# Substitutions in a nanobody against a Pseudomonas virulence factor

The target was the quorum-sensing-regulated virulence factor of Pseudomonas weihenstephanensis.

Target sequence: MLRTIIPTVALMLALPLGAQAASLAEFNLEKNLKKTAEKSSQGTPRLMSSGLTDNGFSAEGRVLTNHLVAPQALALDILKNKEAAASVLGRGVCSNKEFRTLLANGAIVRLDIKDDQNNITILSQEIVADNCRPKK

Starting nanobody, numbered sequentially along the chain: EVQLVESGGGLVQAGGSLRLSCAASGSIENVFGMGWYRQAPGKQRVVVASILFLGGKRYSNSVKGRFTISRDNAKNTVYLQMNSLKPEDTAVYYCWLDRNLYEEYWGQGTQVTVSS

Computed backbone of the complex, before any changes:
Amino acid sequence: MLRTIIPTVALMLALPLGAQAASLAEFNLEKNLKKTAEKSSQGTPRLMSSGLTDNGFSAEGRVLTNHLVAPQALALDILKNKEAAASVLGRGVCSNKEFRTLLANGAIVRLDIKDDQNNITILSQEIVADNCRPKK
Amino acid sequence: EVQLVESGGGLVQAGGSLRLSCAASGSIENVFGMGWYRQAPGKQRVVVASILFLGGKRYSNSVKGRFTISRDNAKNTVYLQMNSLKPEDTAVYYCWLDRNLYEEYWGQGTQVTVSS
């Protein structure tokens, strides 16, 4: 089965103008996310005032991931209250001007929190632009 | 953005008590974290106590059992009750607040001096 939705150089030449503009916008976003991840990872690992450790950012496609480590006590609180933790973190991403700009351009912002004892992911939350719209 | 103003510092004898206050210029509900750091003369700024976004309270080992952190959301104020004060508690105490994980604010500090 040939997948007709996978873009190639030849397929891009056959695309409508709107599709070429969207593909260029995706390329620029992915390039910007890689630069953002490199810049934001300088000085990491960094212990934050909250006690989380910031292990830096990575970018894959349109996904920008912040890798975080929680000490045991905070990890247990998060596991006990995952929905509340996800809500607070989502509002945090949505209130950040740089993240809002990236989201508006089609980025996905992921927060990936691991515990410090077992290196196990305790919360992985993705935020997209629609998640930041005011509720009516 | 957020301004933080500490108060309640001063001179106190060993064994005494003080209550520090930190008034925020905006809501302290739904912040990622808030609390207190201190810096003794010639030392680095170190954590004293914090309240994290899920309500968990953390204390450094040197103040556990003597200090209590609390907050009053209606007054946008964070408190540090300091009991059984010791000369080694002498420092400038700084209020901090992290609004959204990526947005930290600090007060100007209030001096606490514990005489022996």
């Amino acid at each position: 089965m040939l997948r007709t939705i996978i873009p190639t150089v030849a397929l891009m030449l056959a695309l409508p103008l709107g599709a070429q503009a969207a593909s260029l916008a995706e390329f620029n976003l992915e390039k910007n996310l890689k630069k953002t991840a490199e810049k934001s990872s300088q000085g990491t690992p960094r212990l934050m005032s909250s006690g989380l450790t910031d292990n830096g950012f990575s970018a894959e496609g349109r996904v920008l991931t912040n890798h975080l480590v929680a000490p045991q006590a905070l990890a247990l609180d998060i596991l006990k209250n995952k929905e509340a933790a996800a809500s607070v973190l989502g509002r945090g991403v949505c209130s950040n001007k740089e993240f809002r700009t990236l989201l508006a351009n089609g980025a996905i912002v992921r927060l990936d929190i691991k515990d410090d004892q077992n290196n196990i992911t305790i919360l992985s939350q993705e935020i997209v632009a629609d998640n930041c719209r005011p509720k009516k | 953005e957020v301004q933080l103003v500490e108060s309640g510092g001063g001179l106190v004898q060993a064994g005494g008590s003080l209550r520090l206050s930190c008034a925020a210029s905006g809501s302290i509900e739904n912040v990622f974290g808030m609390g207190w750091y201190r810096q003794a003369p010639g030392k680095q700024r170190v954590v004293v106590a914090s309240i994290l976004f899920l309500g968990g309270k953390r204390y450094s080992n040197s103040v556990k059992g003597r200090f209590t952190i609390s907050r009053d959301n209606a007054k946008n104020t964070v408190y540090l009750q300091m009991n059984s004060l010791k000369p080694e508690d002498t420092a400038v105490y700084y209020c901090w607040l992290d609004r959204n994980l990526y947005e930290e604010y600090w007060g100007q500090g209030t001096q606490v001096t514990v005489s022996s």

All structures and changes in binding described here came from computation, not experiment.

## Round 1

The first substitution was Y to F at position 102, in the binder's CDR3. The tyrosine had touched target F57, N66 and F99 and hydrogen-bonded to N66.

The variant scored below the starting design, which remained the incumbent. Of those partners, phenylalanine kept only F99. The missing hydroxyl had probably anchored the ring by bonding to N66.

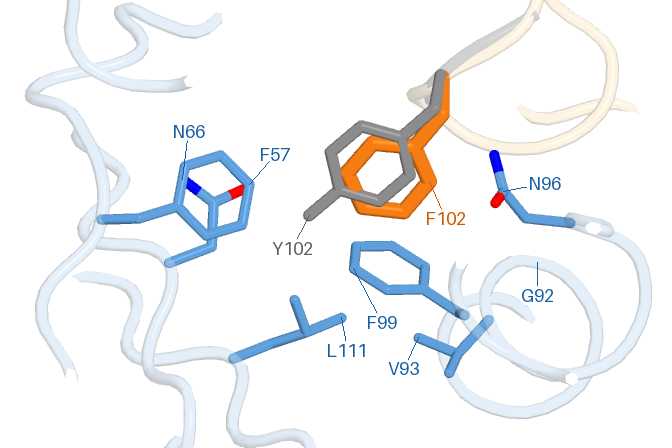
Y to F at position 102 near target F57, N66 and F99, with the old side chain gray, the new one orange and target residues blue. The close-ups each come from a single predicted structure, whose polar contacts are dashed; a bond that most other predictions lack is treated as absent in the text.

## Round 2

This round combined F to Y at position 32 in CDR1 with F to L at 53 and R to Y at 58 in CDR2. Binder F32 had rested against target S50, L52 and L89, and F53 against A85 and V88. R58 had bonded to the backbone of target A73 and formed a salt bridge with D77.

The result scored level with the incumbent and was set aside. The binder moved: Y32 hydrogen-bonded to the backbone of target V88 and G92, L53 met S50 and L89, and Y58 found no lasting partner. Gains and losses may have cancelled.

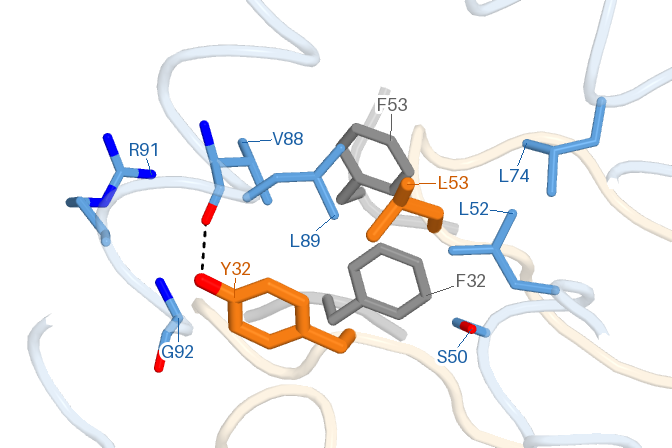
F to Y at position 32 and F to L at 53, with target S50, L52, V88, L89 and G92.

## Round 3

Three CDR2 neighbors changed: L to Y at position 52, F to W at 53 and L to P at 54. Binder L52 had contacted target S50 and L74, F53 had touched A85 and V88, and L54 had covered D77, I78, A84 and A85.

Together they scored below the incumbent and were dropped. Y52 hydrogen-bonded to target D77 and W53 lay along N81, A84 and A85, but P54 reached only N81. Proline may have covered the helices poorly or strained the loop, though its effect was not isolated.

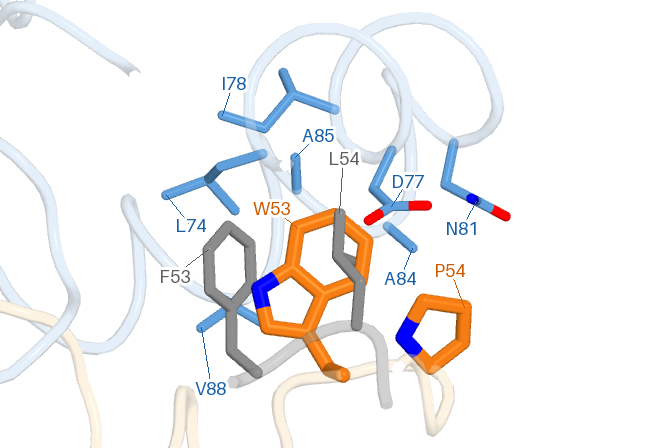
F to W at position 53 and L to P at 54, with target D77, I78, N81, A84 and A85.

## Round 4

Next came L to I at position 54 and R to K at 58, altering the leucine over target D77, I78, A84 and A85 and the arginine that met A73 and D77.

The pair scored about the same as the incumbent, which stayed. I54 exchanged target A84 for V88, while K58 kept the salt bridge but lost A73. Similar side chains apparently did similar jobs.

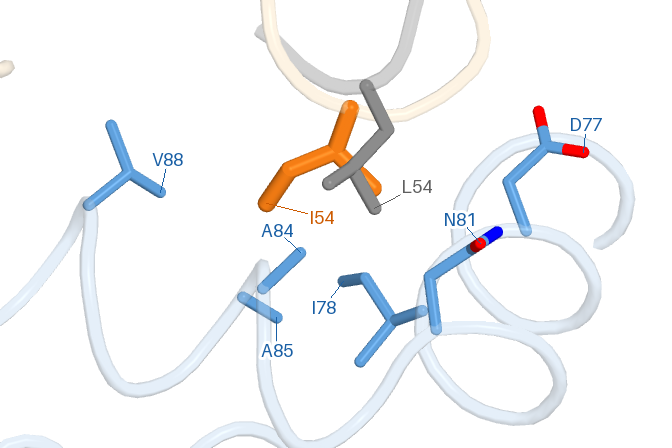
L to I at position 54, with target D77, I78, A85 and V88.

## Round 5

The substitutions were L to F at position 52 and L to Y at 54. The first leucine had touched target S50 and L74, and the second D77, I78, A84 and A85.

Scoring above the starting design, this variant became the incumbent. F52 kept the same partners, while Y54 hydrogen-bonded to target D77 and touched N81. Fuller packing by the rings or the new bond could have been responsible, since the two arrived together.

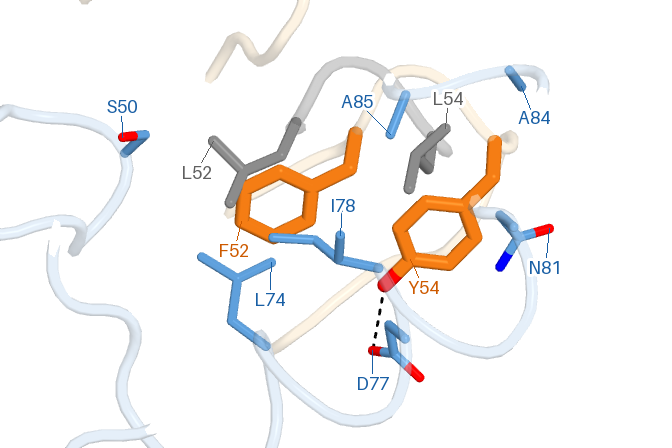
L to F at position 52 and L to Y at 54, with target S50, L74, D77 and N81.

## Round 6

This round made N to D at position 30 in CDR1, R to N at 58 and D to E at 98 in CDR3. In the incumbent, N30 grazed target V88 and R91, R58 paired with D77, and D98 brushed M48, S49 and S50.

The combination scored far below the incumbent and was discarded. D30 gained a salt bridge with target R91 and E98 a hydrogen bond to S50, whereas N58 only skimmed A73. Losing position 58's hold on the helix, or the cost of stripping water from charged groups, may have outweighed the new bonds.

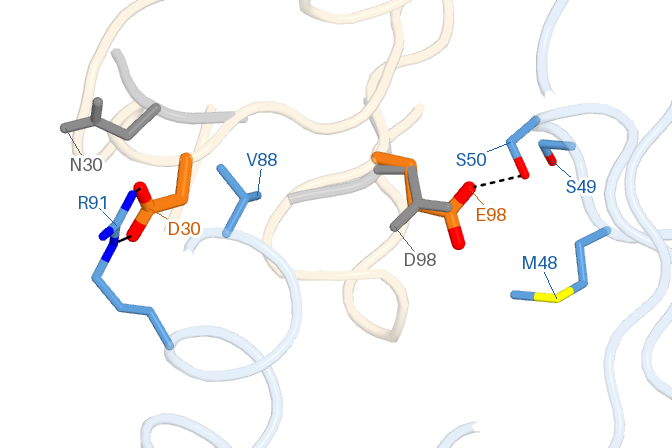
N to D at position 30 and D to E at 98, with target S49, S50 and R91.

## Round 7

The lone substitution was N to T at position 100, where the CDR3 asparagine had touched target G92 and hydrogen-bonded to S95.

It scored below the incumbent and was not kept. Threonine retained G92 but lost the bond, perhaps because its hydroxyl had less reach than the amide. Binder E104 also lost a salt bridge with target R46.

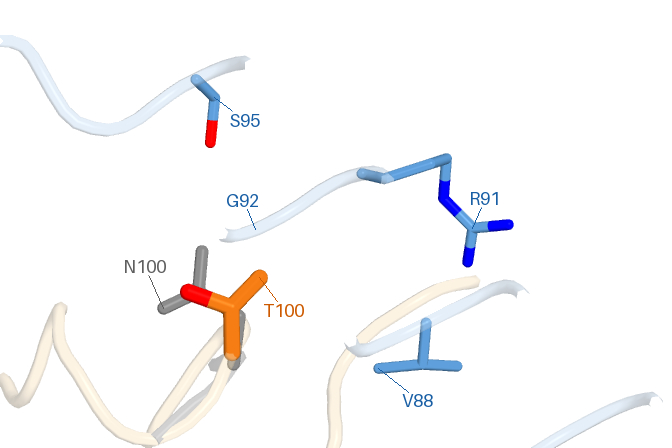
N to T at position 100, with target G92 and S95.

## Round 8

R to I at position 58 replaced the arginine that formed a salt bridge with target D77.

This design scored above the incumbent and succeeded it. Isoleucine settled against target A73, L74 and D77, and binder Y54 extended onto I78 and A84. In this arrangement, nonpolar contact with the helix seemed worth more than the charge pair, as can happen when water competes for a salt bridge.

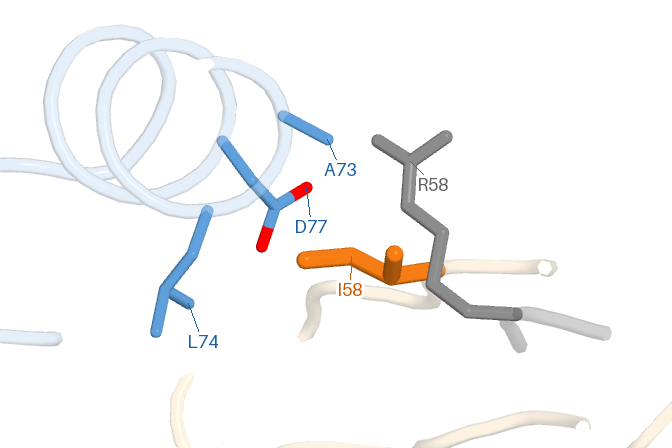
R to I at position 58, with target A73, L74 and D77.

## Round 9

The substitutions were F to L at position 52, G to N at 56 and L to V at 101. Binder F52 had contacted target S50 and L74, G56 in CDR2 had lightly touched D77 and N81, and L101 in CDR3 had reached L89 and L111.

The incumbent stayed, as the trio scored far below it. Binder L52 exchanged target S50 for D77, N56 pressed against D77, and V101 lost L111. Binder Y54 also lost its bond to D77. Smaller hydrophobic residues and a more crowded loop were both plausible causes.

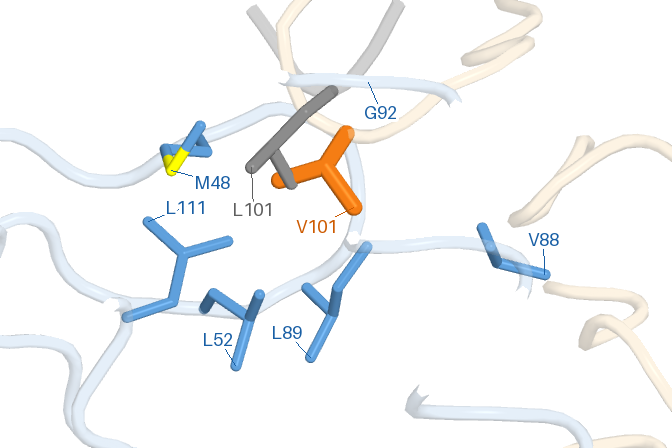
L to V at position 101, with target L89 and L111.

## Round 10

This round paired F to L at position 32 with W to F at 96 in CDR3. F32 had spanned target S50, L52, V88 and L89, and W96 had lain against S49 and S50.

The variant scored well below the incumbent and was abandoned. L32 kept only target S50 and L89, and F96 only S49. The binder's framework residue Y37 lost its bond to the S49 backbone. Shrinking both side chains probably left the interface underfilled.

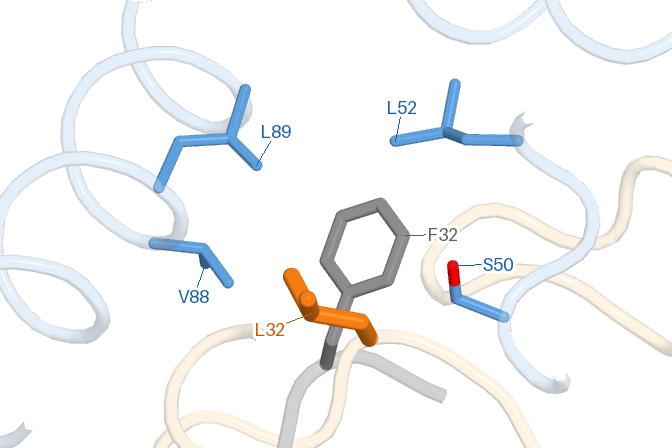
F to L at position 32, with target S50, L52, V88 and L89.

## Round 11

Y to M at position 54 replaced a ring that hydrogen-bonded to target D77 and also covered I78, N81, A84 and A85.

Methionine scored below the incumbent, so tyrosine stayed. The binder repositioned, with M54 touching target D77, K80 and N81 and the backbone at 53 and 54 bonding to D77. Binder I58 lost L74 and D77, suggesting that the new placement suited the surrounding residues less well.

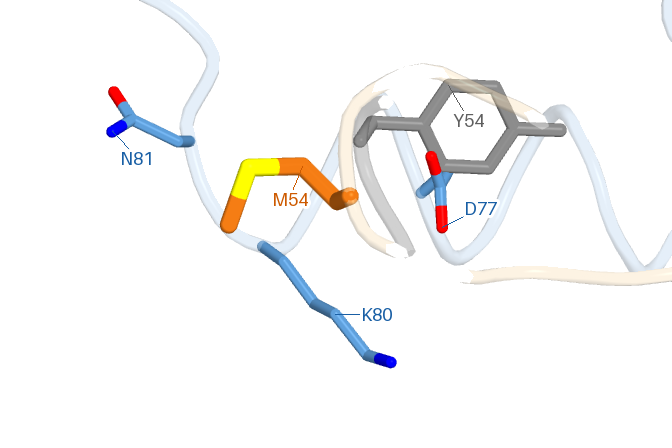
Y to M at position 54, with target D77, K80 and N81 and the old binder overlaid on the new pose.

## Round 12

The substitution was F to I at position 53, whose ring by then only grazed target V88.

The change scored below the incumbent and was dropped. I53 met V88 more firmly, but neighboring binder Y54 lost its bond to target D77 and its contact with I78. Branching next to the backbone may have disturbed the loop.

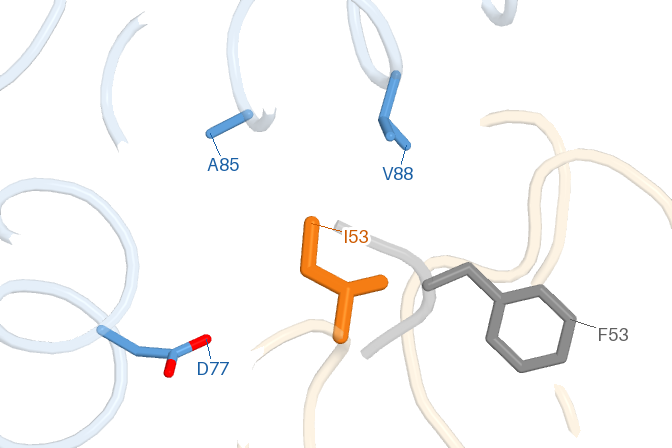
F to I at position 53, with target D77, A85 and V88.

## Round 13

Y to F at position 54 came with L to K at 97 in CDR3. Y54 had bonded to target D77 and covered I78, N81, A84 and A85, while L97 had only brushed S49.

This pair scored far below the incumbent, which was retained. F54 lost the bond and I78, K97 had no stable target partner, and binder I58 left A73 and L74. The missing hydroxyl may have mattered, but lysine could also have unsettled CDR3.

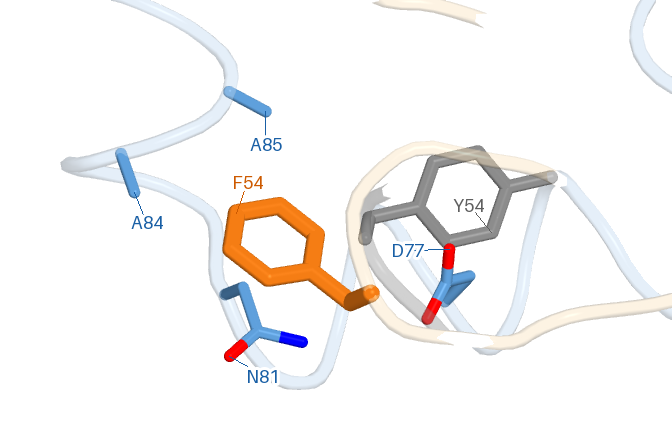
Y to F at position 54, with target D77, N81, A84 and A85 and the old binder overlaid on the new pose.

## Round 14

W to Q at position 96 replaced the indole lying against target S49 and S50.

On its own, it scored far below the incumbent and was discarded. Glutamine hydrogen-bonded to S49 but lost S50, and the binder changed position. Although serines are polar, this loop apparently needed a broad surface more than another bond, consistent with round 10.

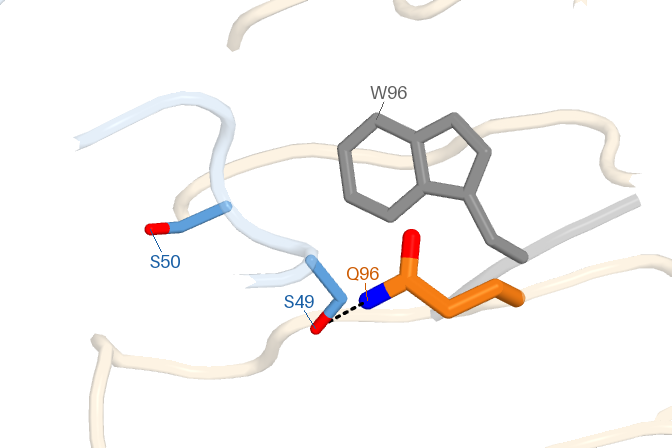
W to Q at position 96, with target S49 and S50.

## Round 15

The substitutions were F to L at position 53, Y to M at 54 and I to R at 58. F53 had grazed target V88, Y54 had bonded to D77 and covered I78, N81, A84 and A85, and I58 had touched A73, L74 and D77.

The set scored above the incumbent and replaced it. The binder resettled, with L53 against target A84, A85 and V88, and M54 against D77, K80 and N81. The backbone from 53 to 56 hydrogen-bonded to D77, while R58 met P71 and A73 without its former salt bridge. Methionine alone had scored lower, so L53, R58 or both probably accommodated the placement it encouraged.

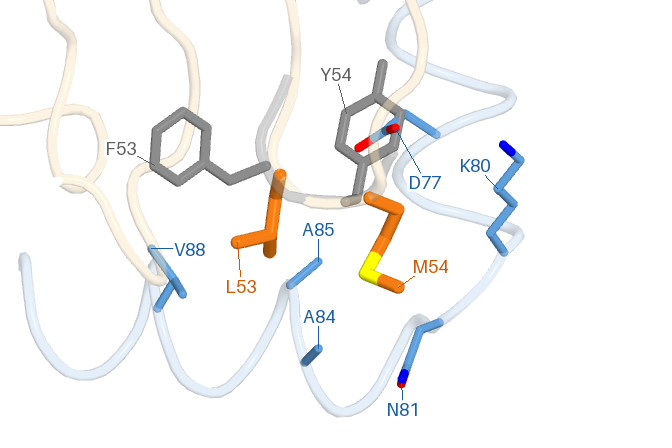
Y to M at position 54 and F to L at 53, with target D77, K80, N81, A84, A85 and V88 and the old binder overlaid on the new pose.

## What the predictions favor

The round 15 design was the best overall and scored far above the start, with a confidently predicted interface. It differed only in CDR2, at F52, L53 and M54.

Final sequence: EVQLVESGGGLVQAGGSLRLSCAASGSIENVFGMGWYRQAPGKQRVVVASIFLMGGKRYSNSVKGRFTISRDNAKNTVYLQMNSLKPEDTAVYYCWLDRNLYEEYWGQGTQVTVSS

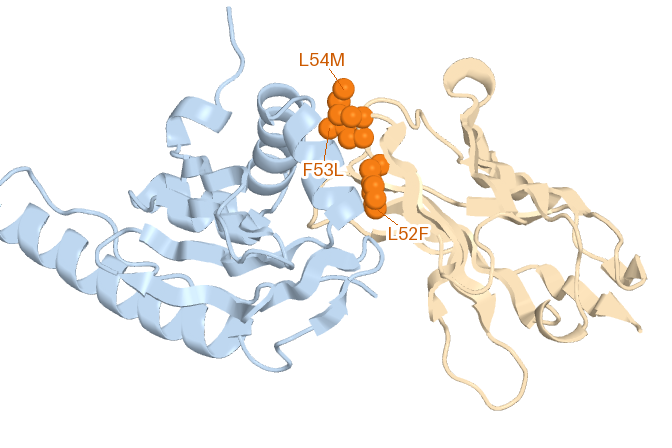
The whole final complex, with the target pale blue, the binder pale orange and side chains that differ from the start as orange spheres.

The predictions favored large, mostly nonpolar side chains at the center: binder F32 against target L52, L74, I78 and L89, F52 against S50 and L74, W96 over S49 and S50, and L101 against M48, L68 and L89. Around them, binder Y102 bonded to target N66, and Y37 and E104 to S49. Asparagine was preferred to threonine at 100.

Target D77 appeared to want hydrogen-bond donors, whether from binder Y54 or the CDR2 backbone, and needed no salt bridge. Positions 53, 54 and 58 were best chosen together, with leucine, methionine and arginine the leading combination.

The predictions argued against shrinking the central side chains, removing the Y102 hydroxyl, placing isoleucine at 53, or giving up broad packing for a single polar bond.